# Shaping a nanobody against a KEOPS complex subunit

The target is a KEOPS complex subunit from Methanobacteriaceae: MNIKATITFHYHDSKQAEVAHQSLLPDNIGFLESHQEHNSLVCKLIGSSLKTVLATADDLIFSEMMVEKILEI

The starting nanobody, numbered sequentially along its chain, is: EVQLVESGGGLVQPGGSLRLSCAASGFLFEGARMSWVRQAPGKGLEWVATISALGLFIDYVDSVKGRFTISRDNAKKSLYLQMNSLRAEDTAVYYCAKHKPFSPEIDSRGQGTLVTVSS

All structures and binding changes here are computed predictions, not measurements.

## 1. P104S

Problem: Binder P104, in CDR3, rests against target F31. Is P104S predicted to give a stronger binder, a weaker binder, or no change?

Solution: Essentially no change, so proline stays. Serine finds no steady contact, while binder R33 gains a hydrogen bond to the backbone of target A55, which may offset the loss.

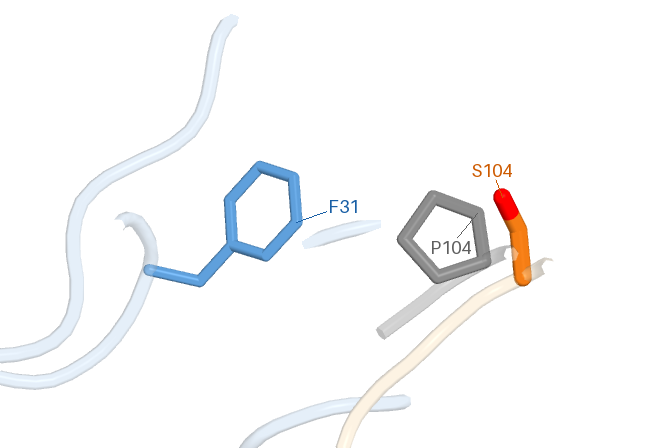
P104S beside target F31, with the old side chain gray, the new one orange and target residues blue. Here and below, any dashes link polar atoms that lie close in one sampled model; the discussion ignores those that don't recur across predictions.

## 2. G31I

Problem: Binder G31, in CDR1, only grazes target F62. Is there any predicted binding penalty from G31I?

Solution: Yes, a large one, and glycine stays. The mutant cannot be placed reliably on the target. Perhaps a branched side chain lacks room here, or the loop needs glycine's backbone freedom.

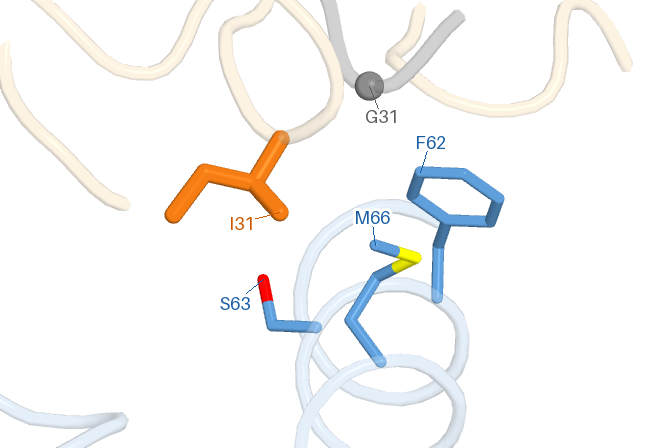
G31I with target F62, S63 and M66.

## 3. L28I

Problem: Binder L28, in CDR1, lies against target F62. Which direction does modelled binding move with L28I?

Solution: It stays about flat, and leucine is kept. Isoleucine has no lasting target contact, suggesting that this touch on F62 matters little. Binder framework residue K65 also stops sitting near the like charge of target K51, which could compensate.

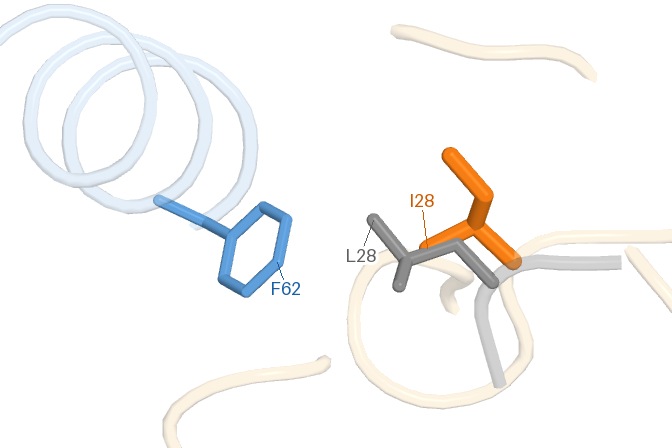
L28I with target F62.

## 4. S52T

Problem: Binder S52, in CDR2, touches target D58 and hydrogen-bonds to it. Is the S52T mutant expected to hold the target as well as before?

Solution: Yes, and even better, making it the best design so far. Threonine keeps both interactions and also meets target A55. Its extra methyl group probably fills a small space while the hydroxyl continues to serve D58.

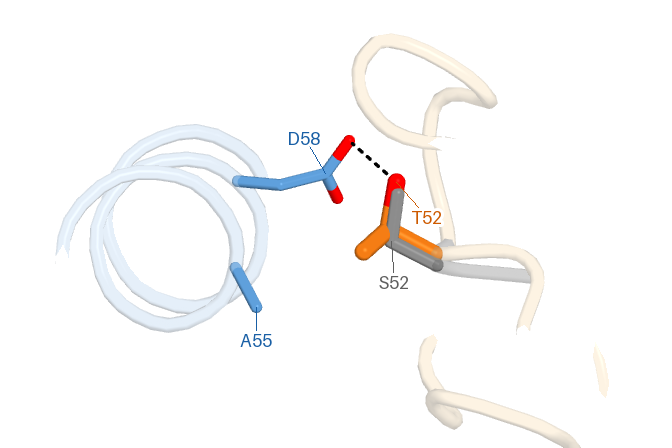
S52T with target A55 and D58.

## 5. T52K

Problem: Binder T52 now contacts target A55 and hydrogen-bonds to target D58. Is the effect of T52K on computed affinity enhancing, neutral, or detrimental?

Solution: Severely detrimental, so threonine stays. No trustworthy bound arrangement emerges. A positive charge beside aspartate sounds attractive, but lysine is probably too long for a space that suits serine and threonine.

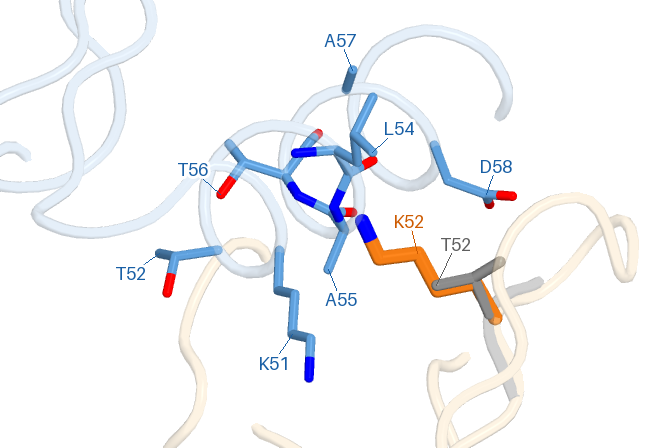
T52K laid onto the earlier design's pose, with target residues K51 through D58.

## 6. G31F+L54K

Problem: Binder G31 skims target F62. Binder L54, in CDR2, nestles against target D58, I61, F62 and M65, with a backbone hydrogen bond to D58. Does G31F+L54K sort as a stronger, weaker or unchanged binder in the prediction?

Solution: Far weaker, and the pair is dropped. The complex has no dependable geometry. A ring at position 31 may crowd the loop, and lysine brings charge to a largely greasy patch, but their effects cannot be separated.

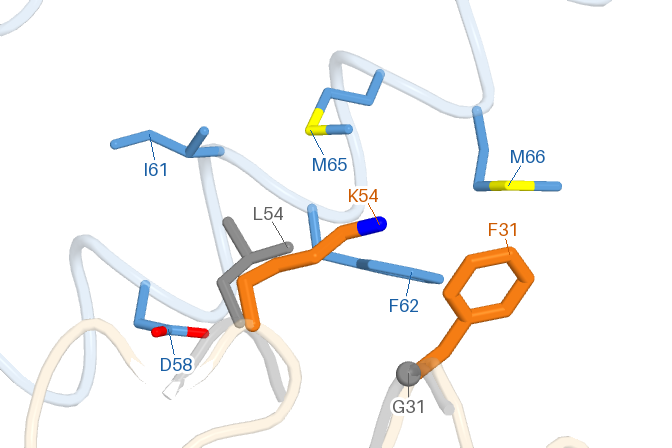
G31F+L54K laid onto the earlier design's pose, with target D58, I61, F62, M65 and M66.

## 7. R33V+L54I

Problem: Binder R33, in CDR1, touches target A55 and forms a salt bridge with target D59. Binder L54 covers target D58, I61, F62 and M65. Does R33V+L54I carry a predicted binding penalty?

Solution: Yes, a heavy one, so neither mutation is kept. Where this mutant would sit is uncertain. Valine cannot form the salt bridge, a plausible cause, though isoleucine's different branching may contribute.

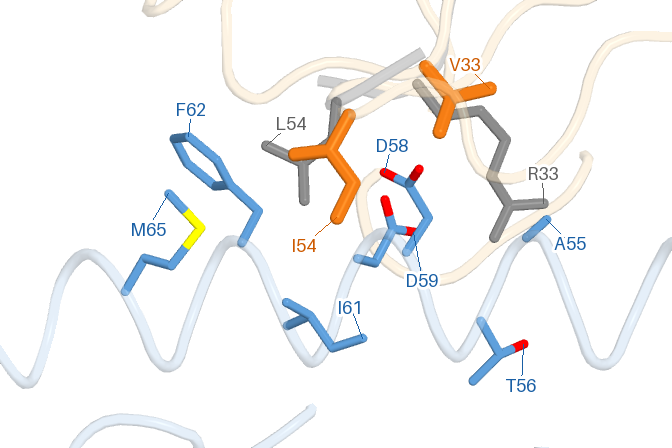
R33V+L54I with target A55, D58, D59, I61, F62 and M65.

## 8. G55F

Problem: Binder G55, in CDR2, makes a backbone hydrogen bond to target D58. Which way does predicted binding move with G55F?

Solution: Upward, and G55F joins S52T in the best design so far. Phenylalanine preserves the backbone bond but shows no new contact in this structure, so the contacts do not explain the gain.

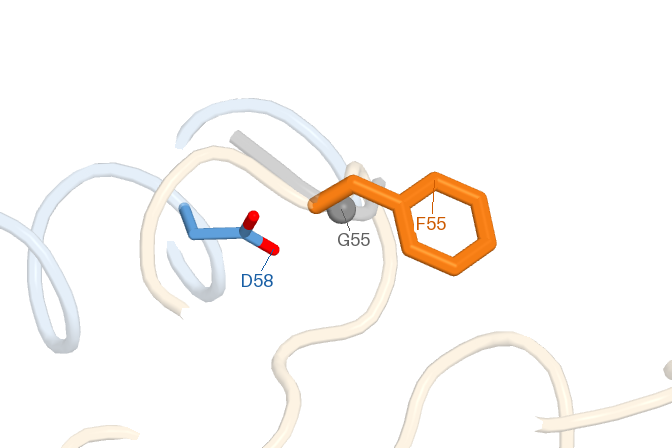
G55F with target D58.

## 9. E30I+L54I

Problem: Binder E30, in CDR1, now only brushes target F62, while binder L54 spans target D58, I61, F62 and M65. Is E30I+L54I predicted to hold on as well as the best design so far?

Solution: Yes, about as well, though it is not carried forward. Binder I30 settles against target F62, and binder F55 against target D58 and I61. Meanwhile binder I54 gives up target I61 and M65, binder A53 loses target F62, and binder L56 loses its packing and backbone bond with target D58. These changes may cancel. Tolerance of L54I here hints that R33V was the larger problem in mutant 7, although the backgrounds differ.

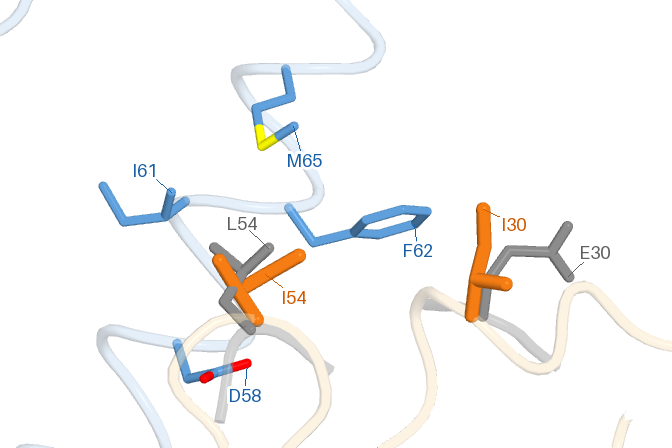
E30I+L54I with target D58, I61, F62 and M65.

## 10. L56F

Problem: Binder L56, in CDR2, leans on target D58 and makes a backbone hydrogen bond to it. Is L56F enhancing, neutral, or detrimental for modelled affinity?

Solution: Neutral, so the best design so far is unchanged. The ring adds target A57 and I61 while both D58 interactions persist. Touching more surface does not necessarily improve predicted binding.

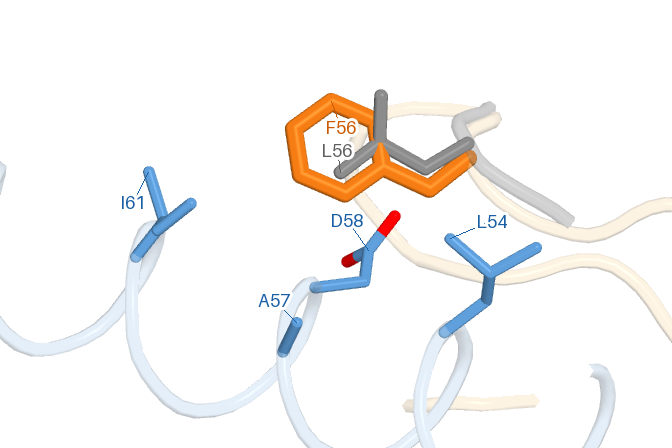
L56F with target L54, A57, D58 and I61.

## 11. F102W

Problem: Binder F102, in CDR3, sits among target L24, L32, D59 and L60, with a backbone hydrogen bond to that aspartate. Which predicted bin fits F102W: stronger binder, weaker binder, or no change?

Solution: Weaker binder, so phenylalanine stays. Tryptophan retains those interactions and also reaches target P26 and S63, so lost contacts are not the explanation. The larger ring may fit this mostly hydrophobic pocket with some strain.

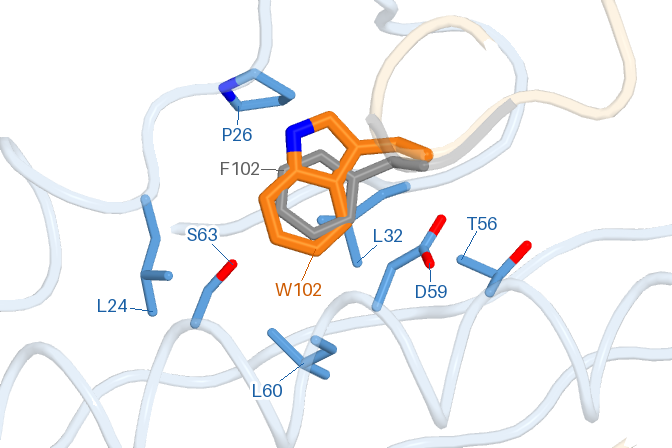
F102W with target L24, P26, L32, D59, L60 and S63.

## 12. R33K+F55V

Problem: Binder R33 contacts target A55 and pairs with target D59, while binder F55 has a backbone hydrogen bond to target D58. Is any binding penalty expected from R33K+F55V?

Solution: Yes, a steep one, and both are discarded. No convincing placement is found. Lysine keeps the charge but lacks arginine's reach and flat hydrogen-bonding group, and valine, branched next to the backbone, may distort CDR2. Either could be responsible.

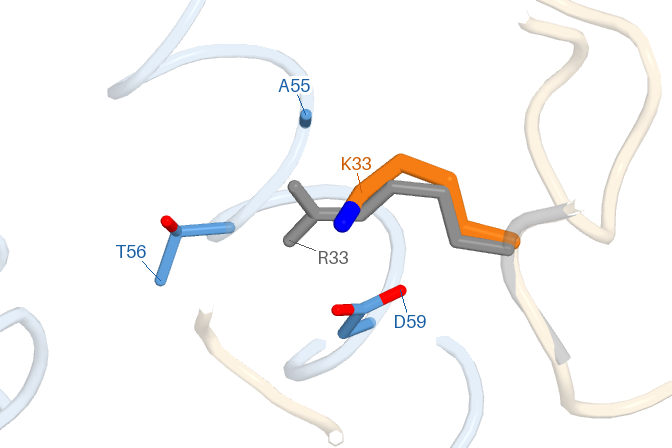
R33K laid onto the earlier design's pose, with target A55, T56 and D59.

## 13. G31Y+R33F

Problem: Binder G31 lies at the edge of target F62, and binder R33 engages target A55 and D59. Where does computed binding go with G31Y+R33F?

Solution: Sharply downward, and the pair is rejected. The binding geometry is too uncertain to read contacts from. Bulk at position 31 and removal of the salt bridge are both reasonable suspects.

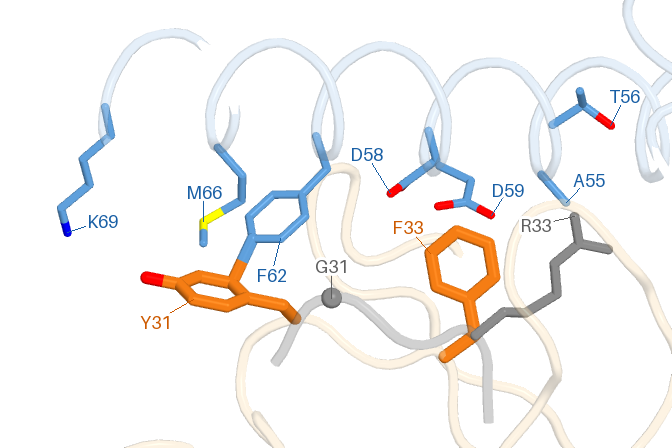
G31Y+R33F with target A55, D59, F62, M66 and K69.

## 14. T52D+F57E

Problem: Binder T52 meets target A55 and hydrogen-bonds to target D58. Binder F57, in CDR2, lies across target K51, L54 and A55. In the prediction, does T52D+F57E keep its hold on the target?

Solution: No, it holds far less well and is set aside. Binder D52 presses a negative charge against target D58, and binder E57 scarcely reaches target L54. Binder A53 loses target F62 and binder L56 loses its backbone bond to target D58, although binder F102 picks up target L25 and I29. Charge repulsion and lost hydrophobic packing may both contribute.

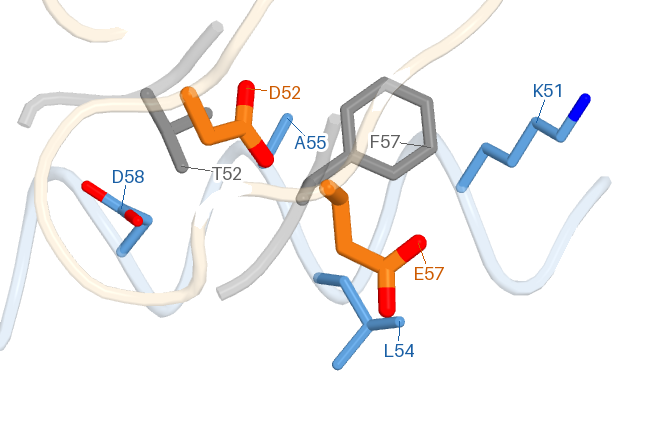
T52D+F57E with target K51, L54, A55 and D58.

## 15. L56Q+F57L

Problem: Binder L56 has packing and a backbone bond with target D58, and binder F57 covers target K51, L54 and A55. How would you classify L56Q+F57L for predicted affinity: enhancing, neutral, or detrimental?

Solution: Enhancing, and both mutations enter the best design so far. Binder Q56 only grazes target D58, and binder L57 retains just target L54. Binder F102 gains target S63, but binder A53 and L54 lose packing against target F62 and D58, respectively. These mostly reduced contacts do not explain the improvement, and neither mutation can be credited alone.

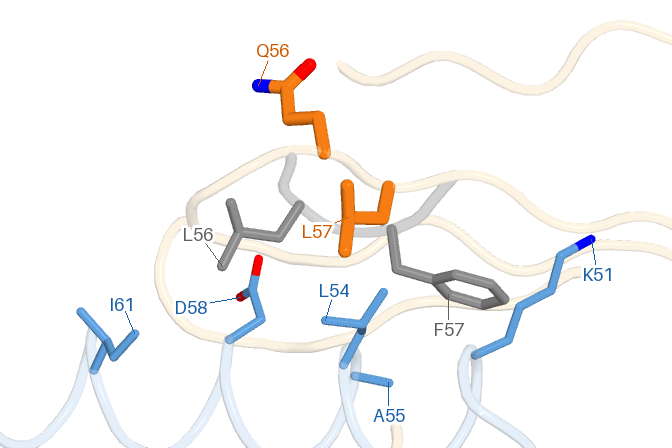
L56Q+F57L with target K51, L54, A55, D58 and I61.

## 16. G31A

Problem: Binder G31 still makes only faint contact with target F62. Is G31A modelled as a stronger binder, a weaker binder, or no change?

Solution: A weaker binder, so glycine stays. Alanine rests against target F62, but binder L28 loses its own contact with that ring. Even a methyl group may shift CDR1, consistent with the larger penalty for isoleucine.

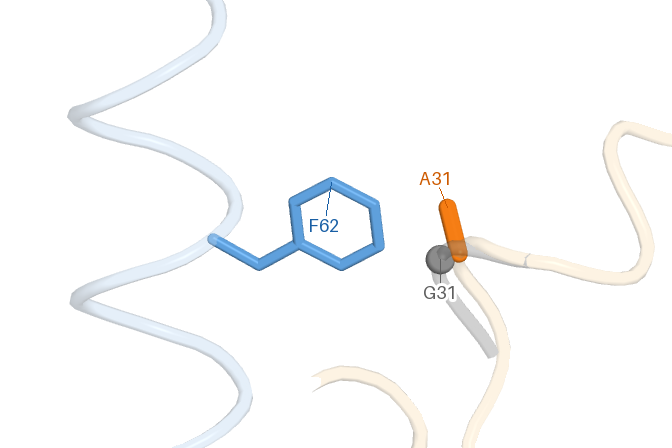
G31A with target F62.

## 17. F102I+P104F

Problem: Binder F102 now contacts target P26, L32, D59, L60 and S63, while binder P104 touches target F31. Does F102I+P104F cost any predicted binding?

Solution: Yes, a great deal, and neither is adopted. Binder I102 keeps the backbone bond to target D59 and gains target I29, but loses P26 and S63. Binder F104 reaches target T52 and A55 as well as F31. Isoleucine may fill the pocket poorly, or losing proline may loosen the loop.

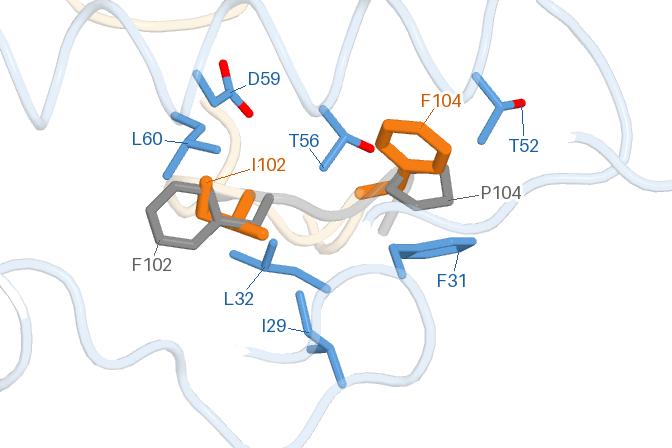
F102I+P104F with target I29, F31, L32, T52, D59 and L60.

## 18. F55I+F102M

Problem: Binder F55 now lies against target D58 and I61, and binder F102 occupies the pocket around target L32 and L60. In which direction does F55I+F102M move modelled binding?

Solution: Far downward, so both phenylalanines stay. Both backbone hydrogen bonds survive, but binder I55 loses its packing and binder M102 misses target P26 and S63. Binder K65 is also no longer near target K51. Flat rings may fit these sites better, though the pair does not reveal which matters more.

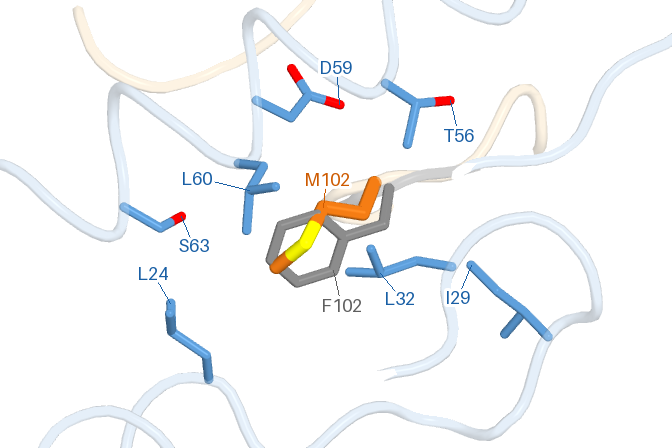
F102M with target L24, L32, D59, L60 and S63.

## What this target wants

The best design overall carries S52T+G55F+L56Q+F57L and is predicted to bind far better than the start, with a confidently modelled interface.

Its sequence is: EVQLVESGGGLVQPGGSLRLSCAASGFLFEGARMSWVRQAPGKGLEWVATITALFQLIDYVDSVKGRFTISRDNAKKSLYLQMNSLRAEDTAVYYCAKHKPFSPEIDSRGQGTLVTVSS

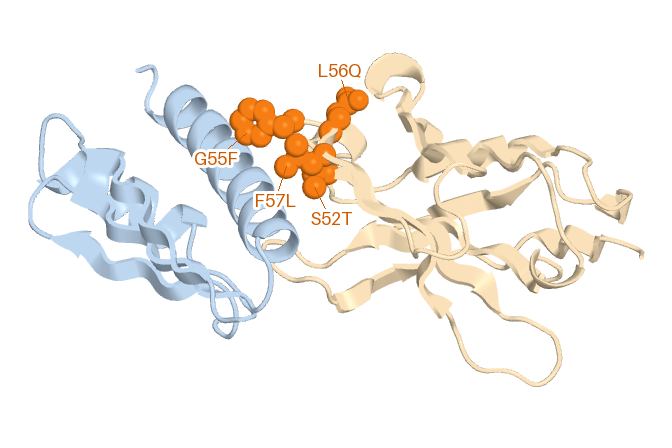
The final complex, with the target pale blue, the binder pale orange and the side chains changed by S52T+G55F+L56Q+F57L as orange spheres.

The predictions favor a CDR2 that surrounds target D58 with hydrogen bonds, from a small hydroxyl side chain at binder position 52, preferably threonine, and from the backbone at positions 53 to 55. Binder L54 and F55 cover the adjacent hydrophobic patch of target I61, F62 and M65. Glutamine and leucine at binder positions 56 and 57 are favored as a pair.

At target D59, the favored design keeps a salt bridge from binder R33 and a backbone bond from binder F102, whose ring fills the pocket by target L32 and L60. Every mutant lacking R33 fares far worse, though each carries a second mutation. Binder D59 also pairs with target K51, but its importance is untested.

Beside target F62, the predictions favor glycine at binder position 31, while L28I and, in CDR3, P104S make little difference. They argue against adding a side chain at binder position 31, placing lysine or aspartate at 52, or enlarging the ring at 102. Nonaromatic replacements at 102 also look unfavorable, although that evidence comes only from paired mutations.